# Fitting a nanobody to a bacterial N-acetyltransferase

The site on this bacterial N-acetyltransferase posed a mixed chemical problem. Methionine, leucine and isoleucine offered nonpolar surface, while a nearby loop set acidic and basic side chains together, so that approaching one charge meant approaching its opposite.

Target sequence: MRMRKPPPLTSDSMSNPSSGHPVVLNEDKRRFEANVDGSLAVAEFIKTKDKLILTHTEVPPALSGKGIASLLAKTALQYARSSGLRVMPLCPFMAGYMARHPEWESLLVPGINVA

Starting nanobody: EVQLVESGGGLVQPGGSLTLSCAASGSTSSIYVNAWYRQAPGKKRELVAGIDNDGGTVYMDSVKGRFTISRDNAKNSVYLQMNSLRAEDTAVYYCTAIALVSSSGLPREYWGQGTLVTVSS

Backbone model:
């Protein structure tokens, strides 16, 4: 399963558009992966019947500052929304991402704070 | 605010069985997920199994059908039944819990000290 990139016609895209590198769900390793020029960034999770718990995010130093962690976060949250899962952002980066992007707040497991 | 104590590790032959136990104390009513991780020498830790507060479970593929996670809420205990053990199951097994910190409402992951499982002929 791969998505290259959608073509934007009316770009309301970010001031720093993400790379064209897809994020892949690795079910066997319970993580989202972005492979950028041989370097692997990951967002690890525990998925239960109704929850996606985002436990650890790791971006190699070579990929720092390229928006890769945010790409992983957005993909994980889109996956949770489409899968009917509530999200627990245990990883500090993911919690911070959700705090900065309140459009995702309704996905939070009830009673959980971010940041 | 959550303390976890594992027990039940040991030496077992291939094909054998072990039951790991994890006793939780402290603020256990705020636990959302219990899990078992393992770490073999020189390897990164990996999720083995998890169980949420609704009883939903998850297993890594290589242990499905061999391992069973369960929880006894009356005893505040989580178990990992390990059957048909193989050499590659040799690792330190860690019990974890994800719970809310009462003062902030932020989720936190708590870890036990680990229990060694060695599968060797």
């Amino acid at each position: 399963m791969r998505m290259r990139k959608p073509p934007p016609l009316t770009s309301d895209s970010m001031s720093n558009p993400s790379s064209g590198h897809p994020v892949v769900l690795n079910e066997d390793k319970r993580r989202f992966e972005a492979n950028v020029d041989g370097s692997l960034a990951v967002a690890e999770f525990i998925k239960t019947k109704d929850k996606l718990i985002l436990t650890h995010t790791e971006v190699p130093p070579a990929l720092s500052g390229k928006g890769i962690a945010s790409l992983l976060a957005k993909t994980a949250l889109q996956y949770a929304r489409s899968s009917g899962l509530r999200v627990m952002p245990l990883c500090p980066f993911m919690a911070g991402y959700m705090a900065r992007h309140p459009e995702w707040e309704s996905l939070l497991v009830p009673g959980i704070n971010v940041a | 605010e959550v303390q976890l104590v594992e027990s039940g590790g040991g030496l077992v032959q291939p094909g054998g069985s072990l039951t790991l136990s994890c006793a939780a104390s402290g603020s256990t009513s705020s636990i959302y997920v219990n899990a078992w991780y393992r770490q073999a020498p020189g390897k990164k830790r990996e999720l083995v199994a998890g169980i949420d507060n609704d009883g939903g479970t998850v297993y890594m593929d290589s242990v499905k059908g061999r391992f069973t996670i369960s929880r006894d809420n009356a005893k505040n205990s989580v178990y990992l039944q390990m059957n048909s053990l193989r050499a590659e199951d040799t690792a330190v097994y860690y019990c974890t819990a994800i719970a809310l910190v009462s003062s902030s409402g932020l989720p936190r992951e708590y870890w036990g000290q680990g229990t060694l499982v060695t599968v060797s002929s």

All structures were predicted, and every binding outcome was computed from them rather than measured. Numbering is sequential along each chain, not by an antibody scheme. Replaced residues belong to the binder and their contact partners to the target. Each candidate was built from, and compared with, the best design so far, called the reference.

## S104T and L106V

In CDR3, Ser104 made a backbone hydrogen bond to target Asn113, and Leu106 lay against Asn113, Val114 and Ala115. The replacements improved predicted affinity, and this candidate became the reference. Thr104 kept the bond, while Val106 reached only Asn113, so the contacts did not explain the gain.

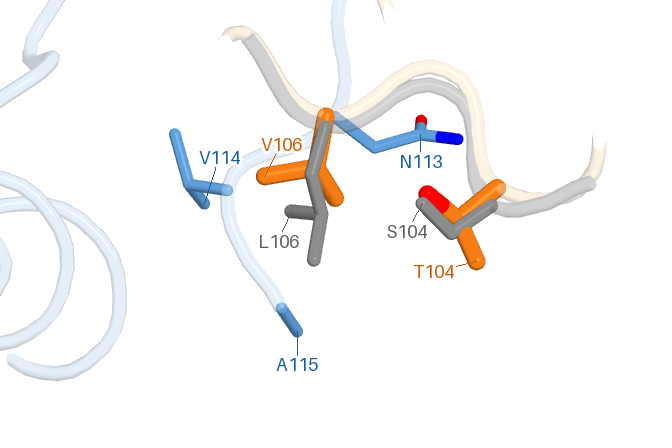
L106V and S104T (old side chains gray, new orange) beside target Asn113, Val114 and Ala115 (blue). Only one of the repeated predictions is pictured each time, with dashes for its possible hydrogen bonds; the text goes by what most predictions agree on, which may be fewer bonds.

## G56N, V106F and P107L

Gly56 in CDR2 had no steady partner, Val106 touched target Asn113, and Pro107 met Met88 and Ile112. This form was predicted to grip more tightly and became the reference. Asn56 reached Lys49, Phe106 regained Val114 and Ala115, and Leu107 added Pro89 and Leu90. Fuller nonpolar packing probably helped, though no replacement was isolated.

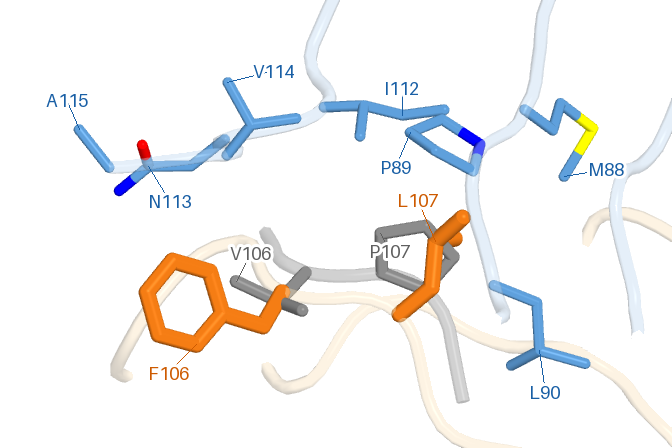
P107L and V106F with target Met88 to Leu90 and Ile112 to Ala115.

## Y59D, I98V and L107Y

Tyr59's backbone bonded to target Arg30, Ile98 touched Leu90, and Leu107 contacted Met88, Pro89, Leu90 and Ile112. Given these replacements, expected binding was greatly diminished, and the reference stood. Asp59 and Val98 kept their partners, but Tyr107 lost Pro89 and Leu90, suggesting that its ring fitted poorly.

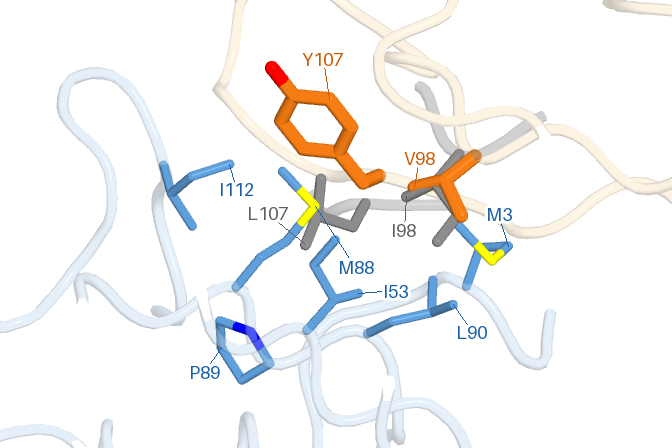
L107Y and I98V with target Met88, Pro89, Leu90 and Ile112.

## Y32F, D54E and L100F

Tyr32 in CDR1 touched target Met88 and Val109, Asp54 paired with Lys51, and Leu100 met Gly111 and Ile112. So altered, the binder was predicted to bind far less readily and was discarded. Phe32 lost Val109, and Phe100 only grazed Gly111. Glu54 lost the salt bridge yet stayed near target Asp50, possibly leaving repulsion uncompensated.

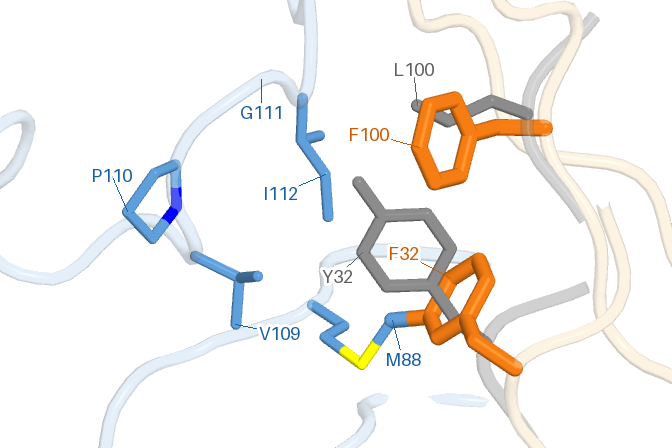
Y32F and L100F with target Met88 and Val109 to Ile112.

## A35D, F106Q and E109Y

Ala35 grazed target Ile46, Phe106 covered Asn113 to Ala115, and Glu109 touched Leu90. The replacements sharply weakened predicted affinity and were dropped. No reliable binding arrangement emerged; a charge placed beside nonpolar Ile46 was one possible cause.

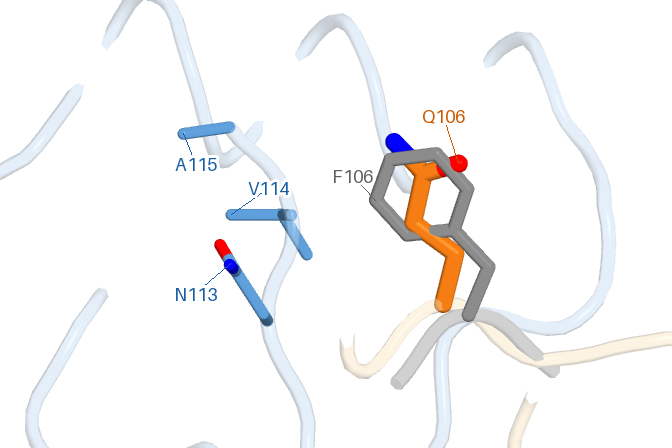
F106Q with target Asn113, Val114 and Ala115.

## D52N and Y59E

In CDR2, Asp52 hydrogen-bonded to target Thr48 and formed a salt bridge with Lys51, while Tyr59's backbone bonded to Arg30. This form gripped far less tightly in the model and was rejected. It could not be placed with confidence, perhaps because neutral asparagine cannot sustain a salt bridge, although Glu59 may have contributed.

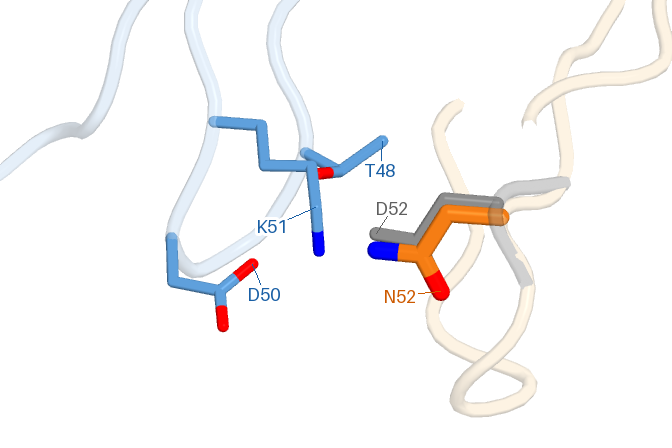
D52N, laid onto the earlier pose, with target Thr48, Asp50 and Lys51.

## N56H and F106T

Asn56 rested on target Lys49, and Phe106 on Asn113 to Ala115. With these replacements, expected binding was essentially unaltered, so the reference stayed. His56 added a hydrogen bond to Asp50, whereas Thr106 only brushed Asn113. The effects may have cancelled, or both been small.

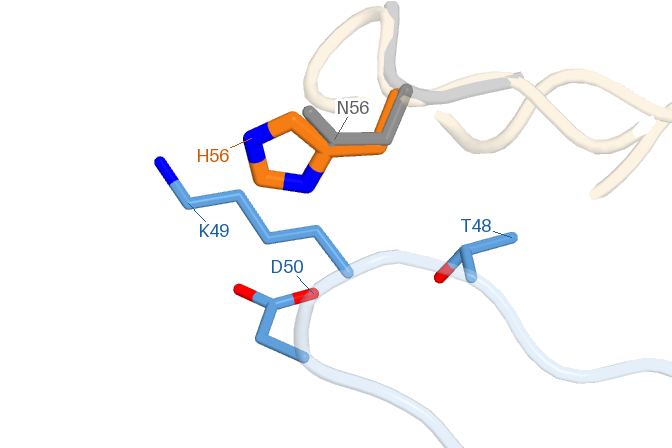
N56H with target Thr48, Lys49 and Asp50.

## T104N and R108N

Thr104's backbone bonded to target Asn113, and Arg108 scarcely reached Leu90. The candidate was predicted to bind much as before and was not adopted. Both contacts persisted, presumably because neither depended much on the side chain.

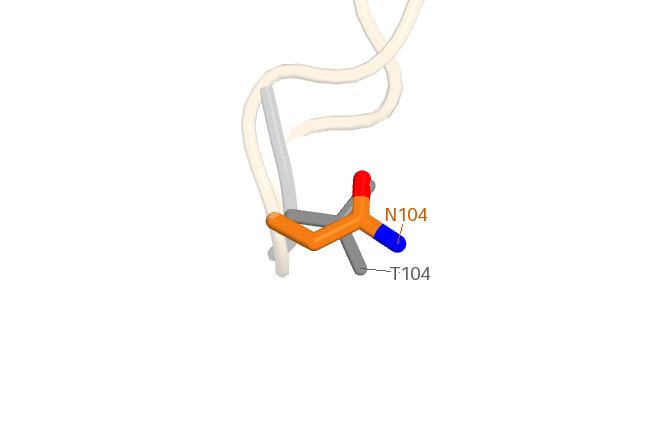
T104N, with no target residue near enough to draw.

## F106R and E109V

Phe106 lay along target Asn113 to Ala115, and Glu109 against Leu90. The replacements left predicted affinity about level and the reference in place. Arg106 touched only Val114, and the new valine kept Leu90, suggesting latitude at both positions.

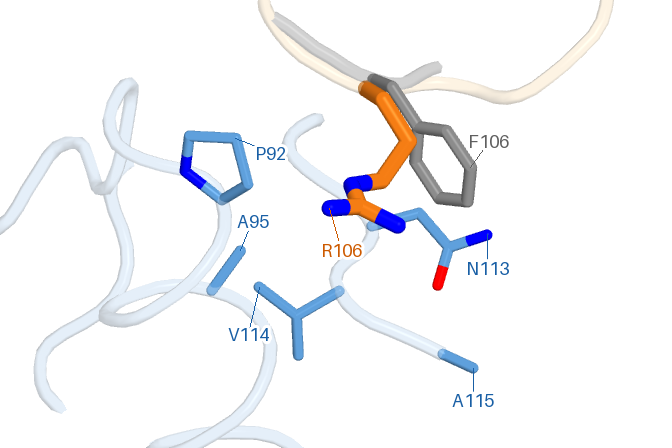
F106R with target Pro92, Ala95 and Asn113 to Ala115.

## Y32W, I98L and R108S

Tyr32 contacted target Met88 and Val109, while Ile98 touched Leu90 and Arg108 grazed it. This form had a much looser predicted grip and was set aside. Trp32 added Ile112, Leu98 added Met88, and Ser108 still grazed Leu90. The contacts did not explain the loss, though altered shape might.

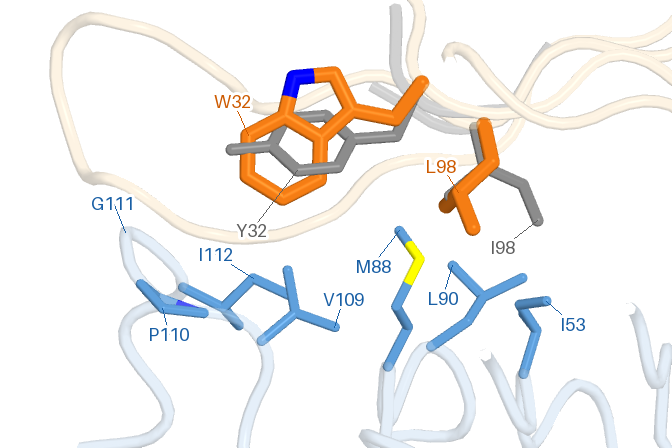
Y32W and I98L with target Met88, Leu90, Val109 and Ile112.

## I98V, L107I and R108E

Ile98 and, marginally, Arg108 met target Leu90; Leu107 spanned Met88 to Leu90 and Ile112. Given these replacements, the model expected greatly diminished binding, and the reference held. Val98 and Glu108 kept their contacts, but Ile107 lost Pro89, and binder Val33 lost target Met88. Branching nearer the backbone at 107 may have disturbed the fit.

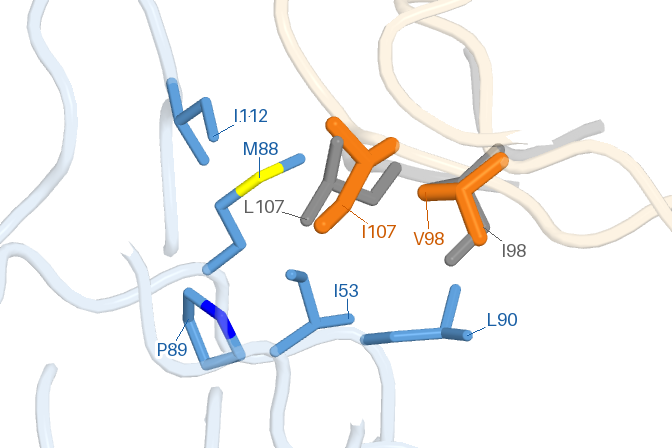
L107I and I98V with target Met88, Pro89, Leu90 and Ile112.

## I98Y and G105N

Ile98 touched target Leu90, and Gly105 bonded backbone to backbone with Asn113. The candidate was computed to bind less readily and was dropped. Both contacts survived, and Asn105 added a hydrogen bond to Gly111's backbone. The cause was unclear, but crowding or lost glycine flexibility was plausible.

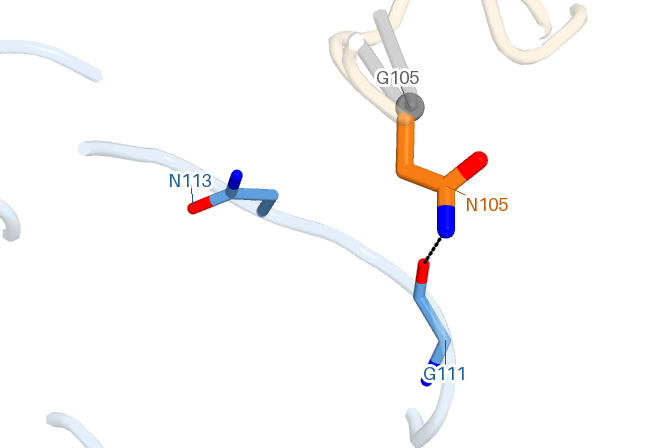
G105N with target Gly111 and Asn113.

## D52S, D54S and G105A

Both aspartates paired with target Lys51, Asp52 also held Thr48, and Gly105 bonded to Asn113. The replacements greatly weakened predicted affinity and were rejected. The binder docked differently, with Ser52 on Leu90, Ser54 unpartnered and Ala105's backbone bonded to Arg30. Removing both charges may have released an anchor.

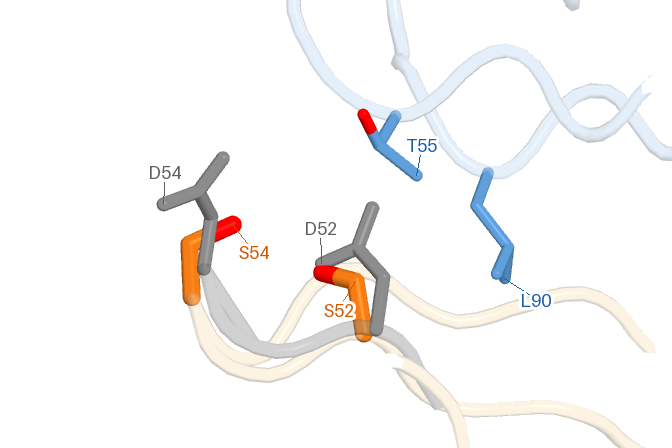
D52S and D54S with target Thr55 and Leu90, the old binder laid onto the new pose.

## N56G, F106Q and L107F

Asn56 touched target Lys49, Phe106 covered Asn113 to Ala115, and Leu107 spanned Met88 to Leu90 and Ile112. This form was modelled as gripping far less tightly and was discarded. In a shifted pose, Gly56 grazed Thr48, Gln106 had no steady partner, and Phe107 retained only Leu90. A ring at 107 again seemed ill suited.

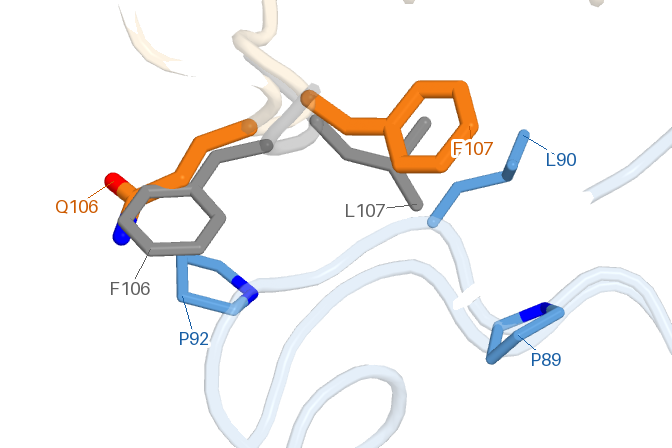
L107F and F106Q with target Pro89, Leu90 and Pro92, the old binder laid onto the new pose.

## Y32E, S102A and E109Q

Tyr32 met target Met88 and Val109, Ser102 had no lasting contact, and Glu109 touched Leu90. With these replacements, expected binding improved, and the candidate became the reference. Glu32 kept only Met88, Ala102 remained free, and Gln109 kept Leu90. No new contact explained the gain, though removing a charge beside leucine may have helped.

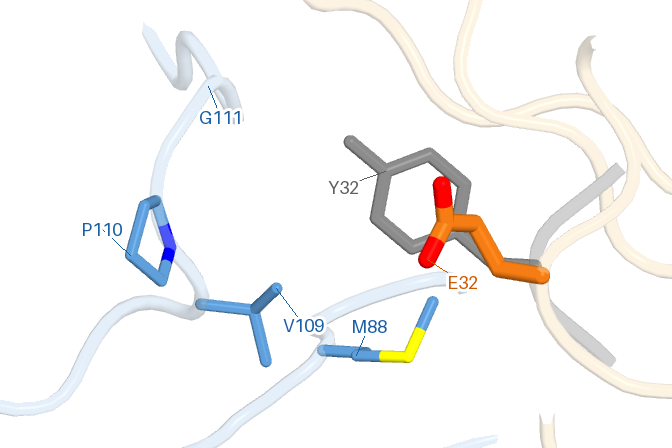
Y32E with target Met88 and Val109 to Gly111.

## E32Y and L100P

Glu32 touched target Met88, and Leu100 lay on Gly111 and Ile112. The candidate was predicted to bind about as readily, so the reference remained. Tyr32 added Val109, Ile112 and a hydrogen bond to Pro110's backbone, while Pro100 merely brushed Gly111. These contacts may have counted for little, or balanced.

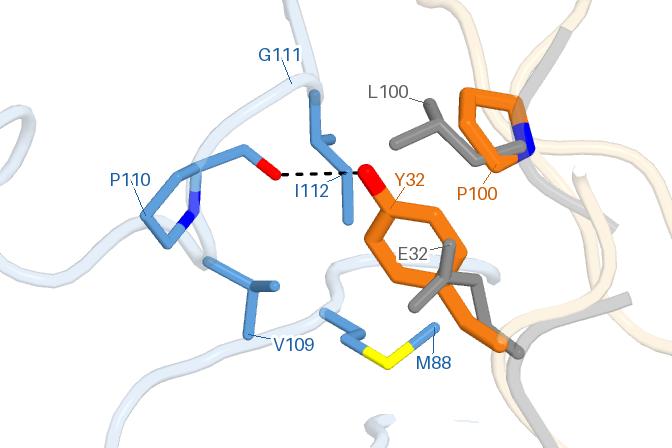
E32Y and L100P with target Met88 and Val109 to Ile112.

## Y59N, L100F and G105S

Tyr59 and Gly105 made backbone bonds to target Arg30 and Asn113, respectively; Leu100 touched Gly111 and Ile112. The replacements severely weakened computed affinity and were dropped. Those contacts remained, and Ser105 pressed against Ile112 and Asn113, but binder Thr104 lost its Asn113 bond and binder Leu107 lost Pro89. Added bulk may have displaced CDR3.

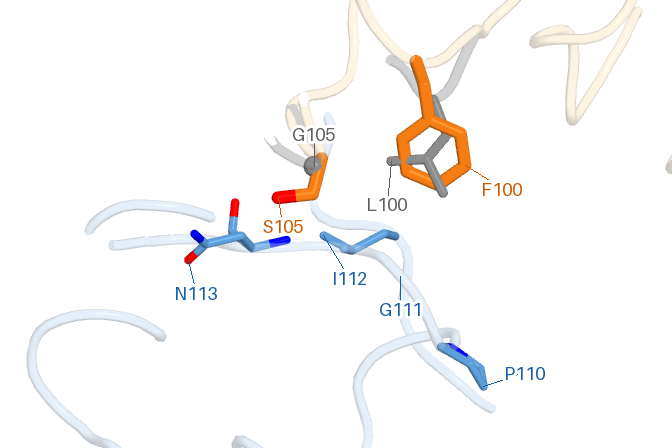
G105S and L100F with target Pro110 to Asn113.

## E32Y and F106Q

Glu32 contacted target Met88, and Phe106 now touched only Asn113. This form's predicted grip was about as tight, and the reference stayed. Tyr32 again added Val109, Ile112 and the Pro110 bond, while Gln106 bonded to Ala115's backbone. Such hydrogen bonds may only repay the cost of displacing water.

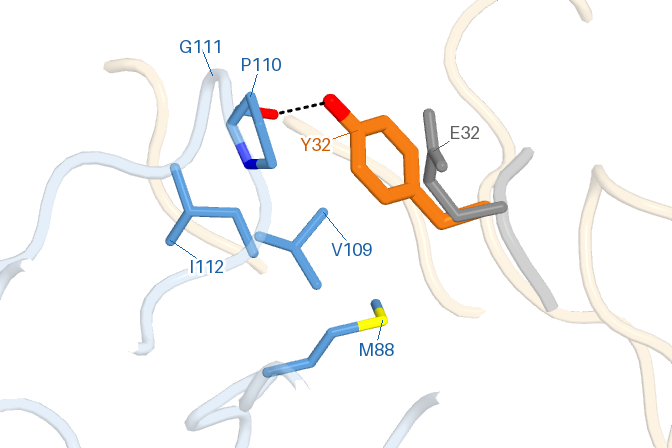
E32Y with target Met88 and Val109 to Ile112.

## F106Q and R108K

Phe106 rested on target Asn113, and Arg108 skimmed Leu90. Given these replacements, expected binding was little altered, and the reference was kept. Gln106 brushed Asn113, Lys108 skimmed Leu90, and binder Thr104 lost its backbone bond. Both replaced side chains appeared peripheral.

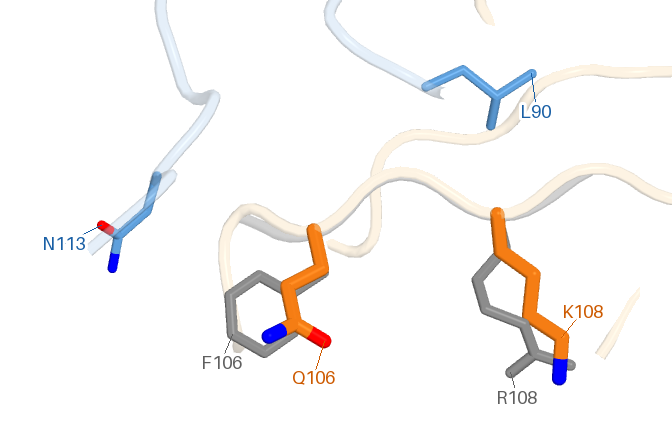
F106Q and R108K with target Leu90 and Asn113.

## The resulting design

The best design carried Y32E, G56N, S102A, S104T, L106F, P107L and E109Q. Its interface was confidently modelled, and its predicted binding far exceeded that of the starting nanobody.

Final sequence: EVQLVESGGGLVQPGGSLTLSCAASGSTSSIEVNAWYRQAPGKKRELVAGIDNDGNTVYMDSVKGRFTISRDNAKNSVYLQMNSLRAEDTAVYYCTAIALVASTGFLRQYWGQGTLVTVSS

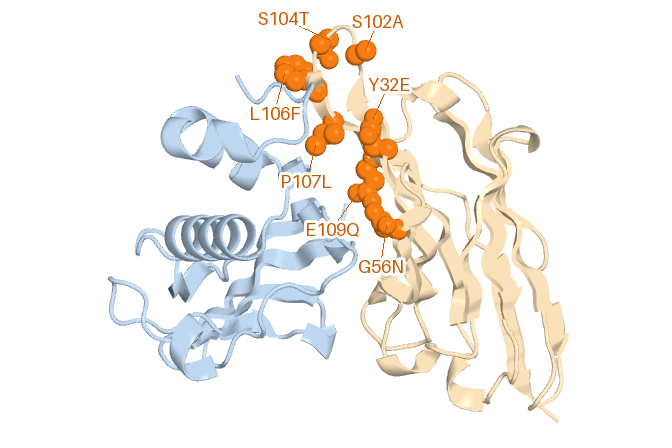
The final complex, with target pale blue, binder pale orange and changed side chains as orange spheres.

## What this target wants from a binder

The predictions favored an aliphatic CDR3 core, with binder Leu107 against target Met88, Pro89, Leu90 and Ile112, and binder Ile98 against Leu90. They also favored binder Gly105 pairing backbones with target Asn113, and the short acids Asp52 and Asp54 in CDR2 facing target Lys51. Every candidate that departed from these residues after they were in place fared worse, although replacements always came in groups, so individual roles remained inferences.

Binder positions 104, 106, 108 and 109 tolerated some variety, and position 32 accepted glutamate or tyrosine. The predictions argued against rings or β-branching at 107, reshaping 98, adding a side chain at 105, and neutralizing or lengthening the CDR2 aspartates. Extra contacts alone were no assurance of better predicted binding.